# Nanobody substitutions against a DUF3303 protein

The target is a DUF3303 domain-containing protein from Cytophagales.

Target sequence: MDLHTFKQLHQTEQGIRLAQAGHHLADRAEHGCRLQLFAFGDFYAEVWRLVGEERVLFINPFQNPAQLQPWLEAVQLPGEWA

Starting nanobody, numbered sequentially and not by an antibody scheme: DVQLVESGGGLVQAGGSLRLSCAASGFIFRFTIMYWGRQAPGKGREWVSGIILLTGYTAYAKSVKGRFTISRDNAKNTLYLQMNNLKPEDTALYYCARTDLSNLGLSYWGQGTQVTVSS

The predicted pose of the binder on its target:
Amino acid sequence: MDLHTFKQLHQTEQGIRLAQAGHHLADRAEHGCRLQLFAFGDFYAEVWRLVGEERVLFINPFQNPAQLQPWLEAVQLPGEWA
Amino acid sequence: DVQLVESGGGLVQAGGSLRLSCAASGFIFRFTIMYWGRQAPGKGREWVSGIILLTGYTAYAKSVKGRFTISRDNAKNTLYLQMNNLKPEDTALYYCARTDLSNLGLSYWGQGTQVTVSS
């Protein structure tokens, strides 16, 4: 399934397809939101949730590698290690 | 048990090269994002480079771009950092890391390997 076809799906179906055939790569937090990054076919998808909520706010599918930059630069702020 | 073991550090002349390795175990290597970081004496931790292990997409700190290359071998569960044209300011303890970003910090890092660049 290509990016254009995925974008036409209802958000519920997008979530199902990511759960079934996507590869969960990472999580990150951004003020007030929690994000999951998936690889899916030849594109990526971010799943956005408000912190403390189980429901998906929206899904951002993308191919542009510029949108990967925060994920690759998701470095620690100066601080403690677990 | 997650384990990250760095190797390949040492003493090298300015302008020289080193290749660092990070042997990983205890997790599904190809389904993660991994990083190289470094800590110089008297400085905080600095991000050096990151890679999406599944796809091979990479990013670099401006201070090392064009000189350092991050890579991996998914079959060997090993992350690499090729460091060329080394400078005295590259002197640091280098570590590989895997992060749980929901905790605002890196979740795992190795013990590090020392790189010392003499002028």

Every structure and change in binding described here is computed, not measured.

## 1. S107W

Does the S107W variant outperform the starting binder?

It does in the prediction, and it becomes the incumbent, the design on which further substitutions are made. Binder S107, in CDR3, has no stable contact with the target, whereas W107 lies against target A74, L77 and P78. The broad indole ring probably covers a nonpolar patch that serine leaves exposed. Binder W47 also picks up target A74 and binder I52 picks up target Y44, while binder R45 leaves target W81.

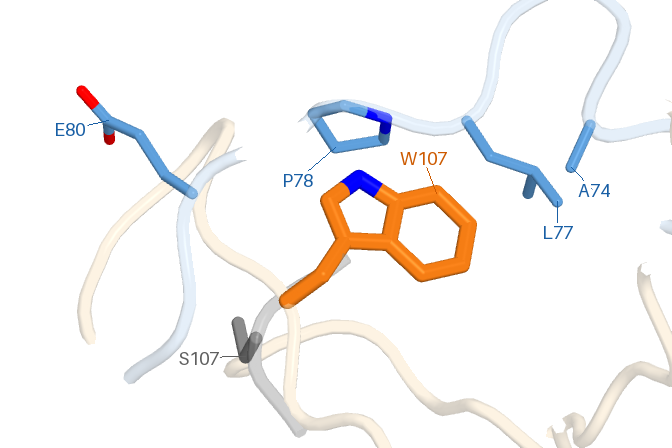
S107W is shown beside target A74, L77, P78 and E80, with the old side chain gray, the new one orange and target residues blue. Dashes in these pictures mark polar contacts in a single prediction; the discussion ignores those that don't recur across predictions.

## 2. T55V/G105V

Is T55V/G105V tolerated without loss of affinity?

No, predicted affinity falls sharply. Binder T55, in CDR2, hydrogen bonds to target Y44; valine keeps the packing but has no hydroxyl for the bond. In CDR3, V105 only grazes target P78 and E80. Binder W47 loses its hydrogen bond and packing with target L72, and new contacts with target Q69 and V75 apparently cannot compensate. Either substitution could be responsible.

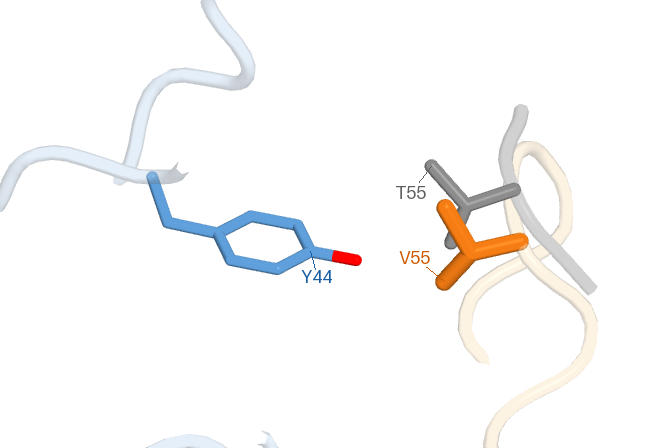
T55V is shown beside target Y44.

## 3. Y35H

Does Y35H make a better or a worse binder?

A worse one, by prediction. Binder Y35, in CDR1, hydrogen bonds to the backbone of target W71 and rests against target L72 and A74. Histidine retains only the L72 contact. Although it can form hydrogen bonds, it is probably too short to reach where the tyrosine hydroxyl does.

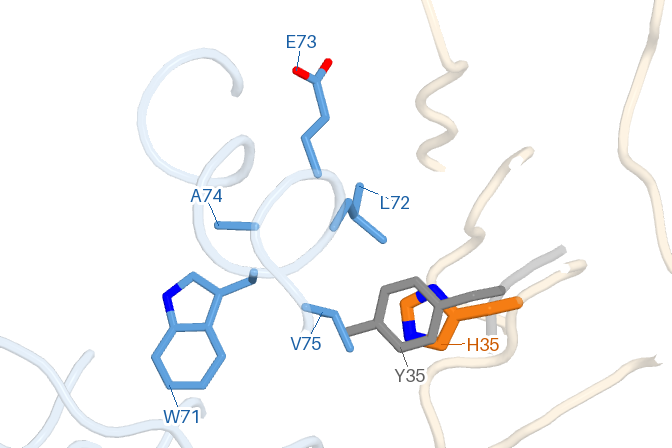
Y35H is shown with target W71 through V75.

## 4. Y35I/L106I/Y108R

Where does Y35I/L106I/Y108R land relative to the incumbent?

Far below it in predicted binding, with no reliable model of the complex. Isoleucine cannot supply the hydrogen bond from binder Y35 to target W71, while the replaced CDR3 residues, L106 and Y108, have no lasting target contacts to lose. Position 35 is thus the likeliest cause, though it is not isolated here.

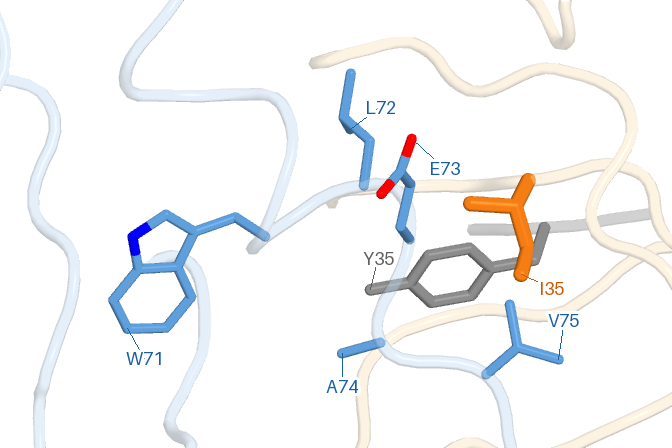
Y35I is shown with target W71 through V75.

## 5. I51L/A59V

Consider I51L/A59V. Does it raise, lower or preserve binding?

It greatly lowers predicted binding. Both substitutions lie in CDR2. Binder residue 51 only brushes target L72 before and after, and V59 keeps alanine's contact with L72 while adding target Q69. These contacts do not explain the loss, which might arise within the binder's own fold.

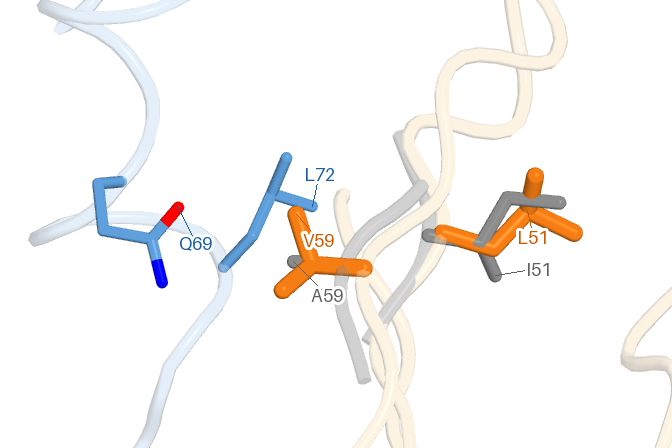
I51L/A59V is shown near target Q69 and L72.

## 6. Y108I

Is it fair to say that Y108I outperforms the incumbent?

No, the two are predicted to be on par, and the substitution is not kept. Neither tyrosine nor isoleucine at this CDR3 position holds a contact with the target, which may be why the ring is dispensable. Binder R45 gains target W81 and binder L101 gains target D27, without evident benefit.

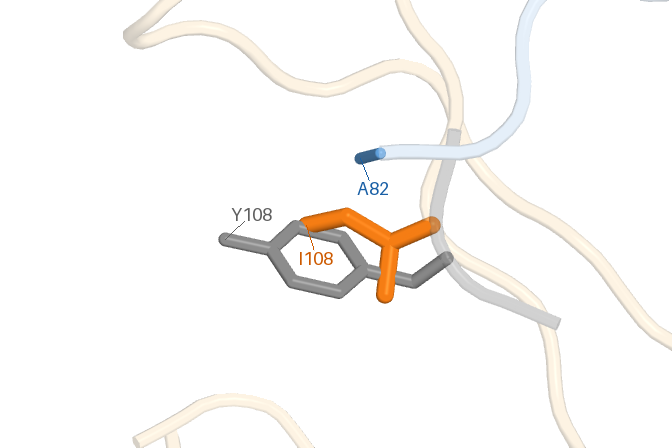
Y108I is shown with target A82.

## 7. Y57F

Can the binder take Y57F without losing affinity?

Yes, computed affinity is essentially unchanged, and the incumbent stays. Binder Y57, in CDR2, sits against target P65, L68 and L72. Phenylalanine keeps the first two and trades L72 for target Y44. This largely nonpolar surface seems to have little use for the binder's hydroxyl.

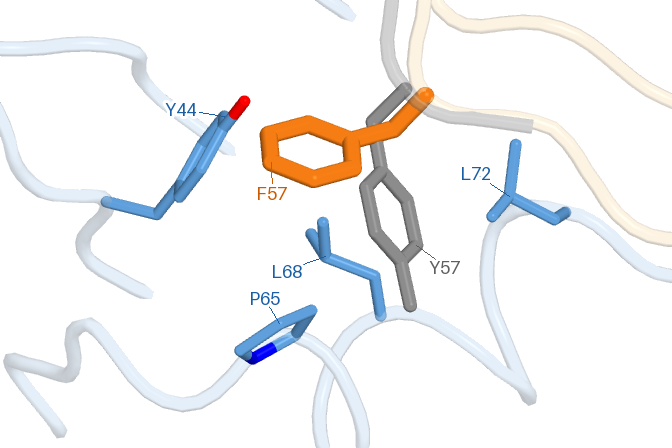
Y57F is shown among target Y44, P65, L68 and L72.

## 8. F31T/Y57I

Is the binder better or worse with F31T/Y57I?

Neither; predicted binding stays comparable, and the pair is not adopted. In CDR1, F31 leans on target H23, whereas T31 merely skims target H23, H24 and L25. Binder I57 keeps target L68 and gains Y44, giving up P65 and L72. Neither of the two aromatic rings appears essential.

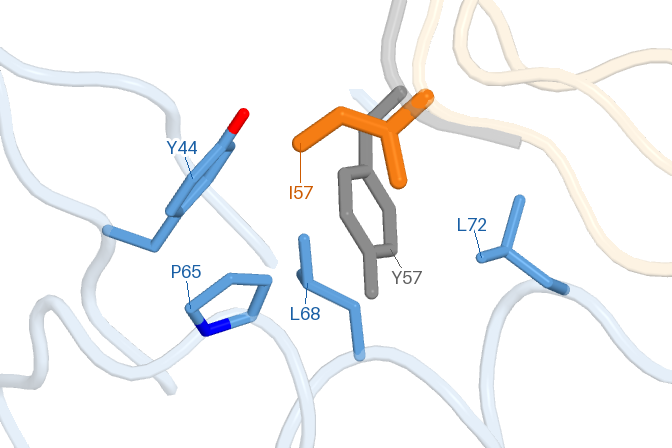
Y57I is shown among target Y44, P65, L68 and L72.

## 9. I51P

Where does I51P stand against the incumbent?

Far below it in the prediction, and the binder can no longer be placed with confidence. Binder I51 has only a glancing contact with target L72, so lost packing is an unlikely explanation. Proline removes a backbone hydrogen bond donor and restricts the chain, which may distort the strand leading into the CDR2 loop.

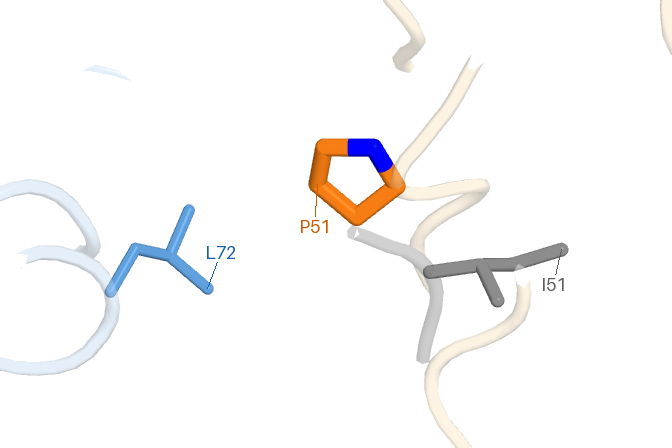
I51P is shown near target L72.

## 10. Y35N/W107Y

Take Y35N/W107Y. Does binding rise, fall or hold?

It is predicted to fall steeply, and no trustworthy bound structure emerges. In the incumbent, Y35 engages target W71, L72 and A74, and W107 covers target A74, L77 and P78. Both replacements are smaller, so they may loosen adjoining parts of the interface, but their effects cannot be separated.

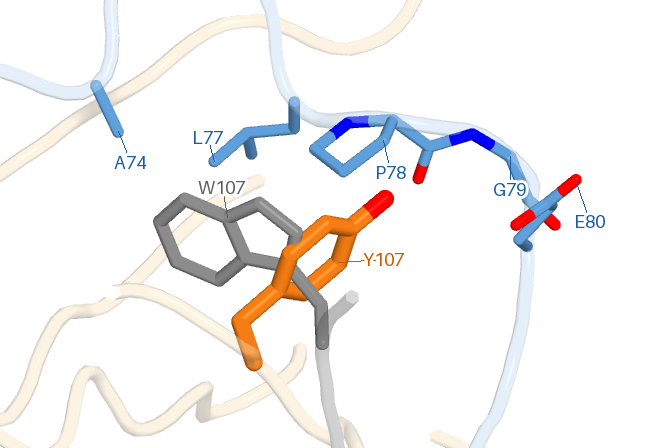
W107Y is shown with target A74 and L77 through E80, the variant laid onto the earlier design's pose.

## 11. Y35V/I52V/Y57S

Does Y35V/I52V/Y57S bind the target better than the incumbent?

No, it is expected to bind far more weakly, and its placement is too uncertain to assign contacts. All three original binder residues touch target L72, and I52, in CDR2, also meets target Y44 and L68. Shortening them together plausibly strips away the packing around L72, and valine cannot replace the hydrogen bond of binder Y35.

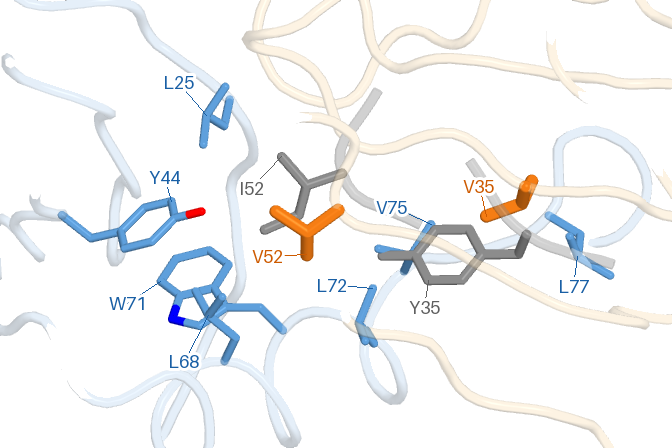
Y35V/I52V is shown with target L25, Y44, L68, W71, L72, V75 and L77.

## 12. D100E/L101K

Is D100E/L101K tolerated with affinity intact?

Yes, and predicted affinity even improves, so both substitutions join W107 in the new incumbent. In CDR3, L101 touches target A26, while K101 lies along target H24 and L25 and hydrogen bonds to the H24 backbone. Lysine may suit this strand because its long carbon chain can pack while its amine reaches a carbonyl. Binder I33 also gains target W71. Binder residue 100 has no stable contact in either form, so lysine offers the more visible explanation, but the gain belongs to the pair.

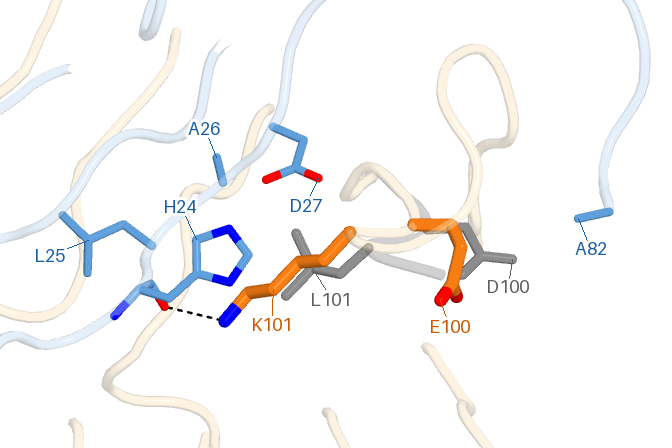
D100E/L101K is shown with target H24 through D27 and A82.

## 13. T55L

Does T55L turn this into a stronger or a weaker binder?

A much weaker one, as modelled. Leucine still touches target Y44 but loses threonine's hydrogen bond to it, and binder I52 loses its contact with Y44 too. Together with the variant carrying T55V, this suggests that nonpolar packing alone cannot stand in for a small side chain with a hydroxyl.

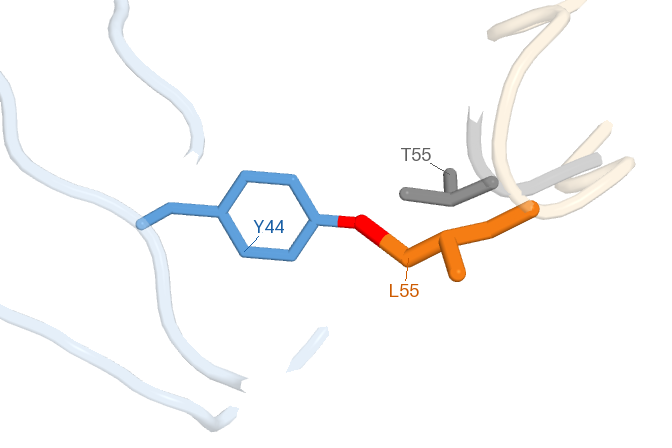
T55L is shown beside target Y44.

## 14. I52F/K101L/W107S

How does I52F/K101L/W107S rank against the incumbent?

Far below it in computed binding, with no dependable bound arrangement. Two substitutions restore starting residues, removing the lysine that bonds to target H24 and the tryptophan that covers target A74, L77 and P78. Phenylalanine may also crowd the space that binder I52 fills among target Y44, L68 and L72, though its share of the loss is unknown.

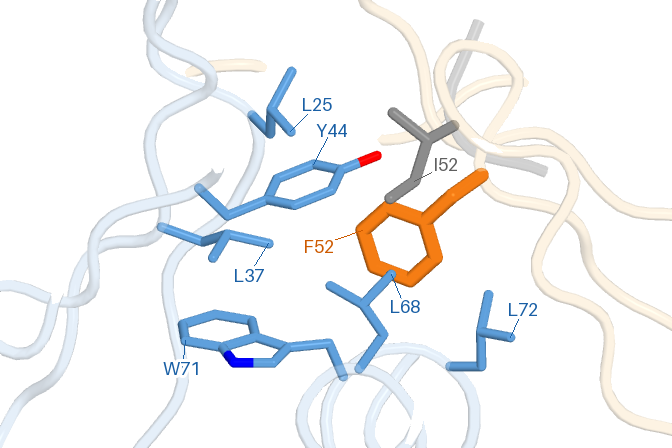
I52F is shown among target L25, L37, Y44, L68, W71 and L72.

## 15. G50L/Y57P/K101V

Consider G50L/Y57P/K101V. Is binding raised, lowered or preserved?

Predicted binding is lowered, and the binder shifts on the target. In CDR2, L50 reaches target V75 where glycine only skirts L72, and P57 keeps target L68 and L72 but not P65. Binder V101 touches target H24 without lysine's hydrogen bond, and binder Y35 loses its bond to target W71. Fresh contacts with target Y44 and W81 seem insufficient to offset these losses.

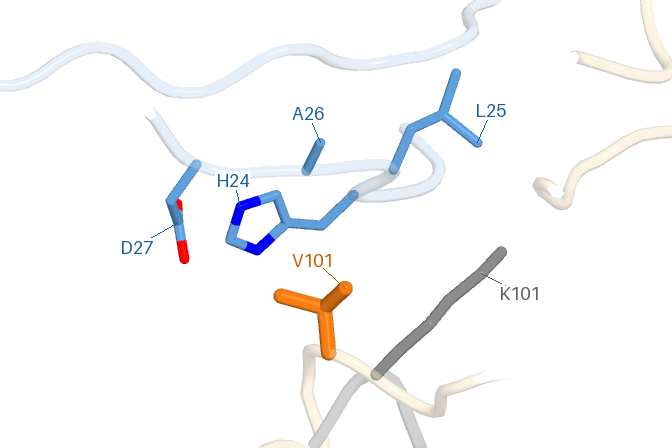
K101V is shown with target H24 through D27, the old binder laid onto the new pose.

## 16. L106N

Would L106N outperform the incumbent?

No, predicted performance is level, so L106 stays. Neither side chain at this CDR3 position engages the target consistently, which probably explains why a polar residue can replace a nonpolar one. Binder R45 loses a hydrogen bond to the backbone of target P78 at no apparent cost.

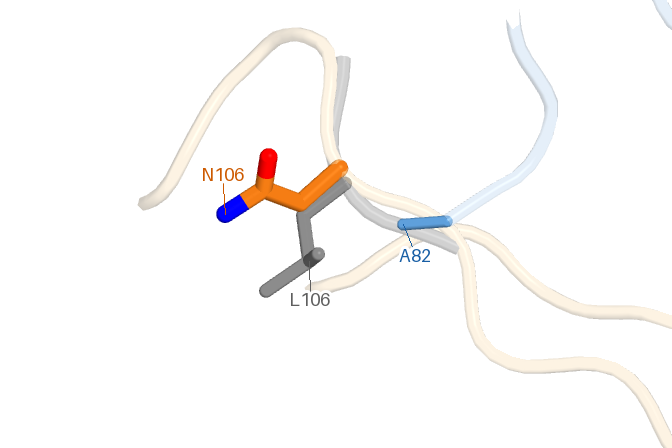
L106N is shown with target A82.

## 17. T58V/A59L/L104I

Can the binder accept T58V/A59L/L104I without losing affinity?

Yes, modelled affinity improves, and this variant becomes the incumbent. In CDR2, V58 remains as marginal to target L72 as threonine, while L59 keeps L72 and adds target Q69. In CDR3, I104 meets the same target residues as leucine: D27, R28, A29 and R34. A closer fit at binder position 59 or 104 is plausible, but neither is isolated. Reaching Q69 is no guarantee, since V59 does so in the much poorer I51L/A59V variant.

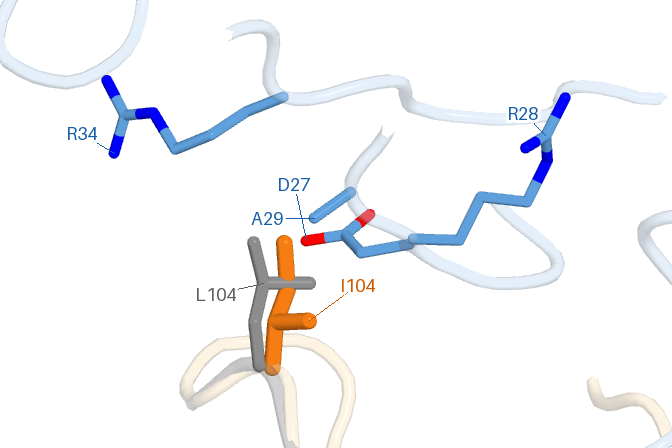
L104I is shown with target D27, R28, A29 and R34.

## 18. I52L

Does I52L leave the binder better or worse?

Worse, according to the prediction. Binder I52 now bridges target L25, Y44, L68 and L72, whereas leucine keeps only L25 and Y44. Nearby, binder L54 loses its packing with target H23, as does binder T55 with target Y44. Because leucine and isoleucine are the same size, the position of the branch probably determines the fit.

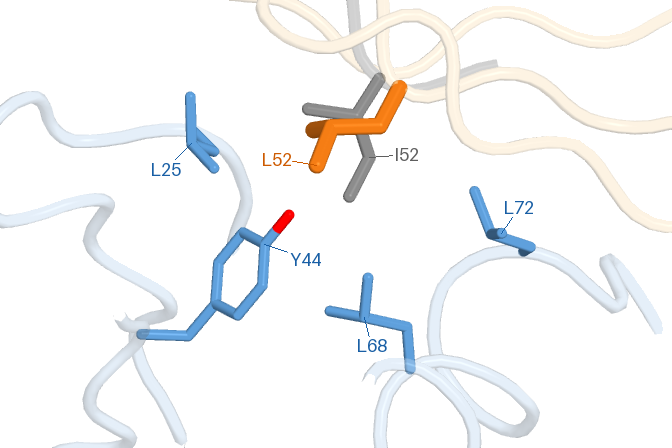
I52L is shown among target L25, Y44, L68 and L72.

## What does this target want from a binder?

The best design carries T58V/A59L/D100E/L101K/L104I/S107W. It is predicted to bind far better than the start, with a confidently modelled interface.

Final sequence: DVQLVESGGGLVQAGGSLRLSCAASGFIFRFTIMYWGRQAPGKGREWVSGIILLTGYVLYAKSVKGRFTISRDNAKNTLYLQMNNLKPEDTALYYCARTEKSNIGLWYWGQGTQVTVSS

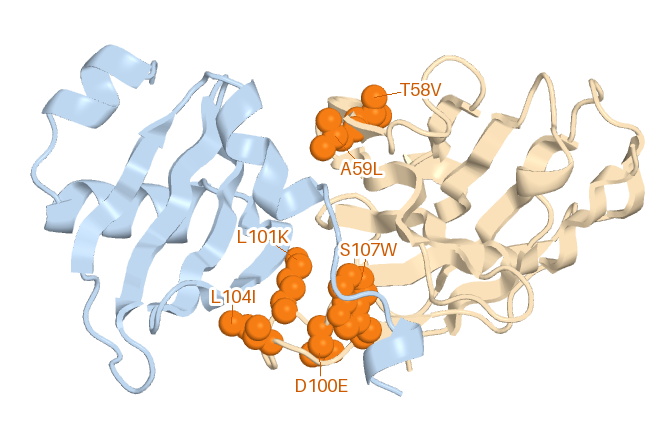
The final complex is shown with the target pale blue, the binder pale orange and side chains that differ from the start as orange spheres.

The predictions favor nonpolar packing around target L72, supplied by binder Y35, W47, I52, Y57 and L59, with isoleucine preferred at 52. They also favor tryptophan at binder position 107, over target A74, L77, P78 and W81. Hydrogen bonds accompany this packing: binder Y35 and W47 reach the backbone of target W71 and L72, and binder T55 bonds to target Y44. Along the target strand from H24 to A29, the favored design has a long hydrogen bond donor, K101, and a branched nonpolar residue, I104, although these, like L59, arrive only in combination with other substitutions.

Binder positions 31, 57, 106 and 108 appear more forgiving. The predictions argue against shortening Y35, replacing T55 with a purely nonpolar residue, reshaping I52, giving up W107 or disturbing I51, which seems to matter despite scarcely meeting the target.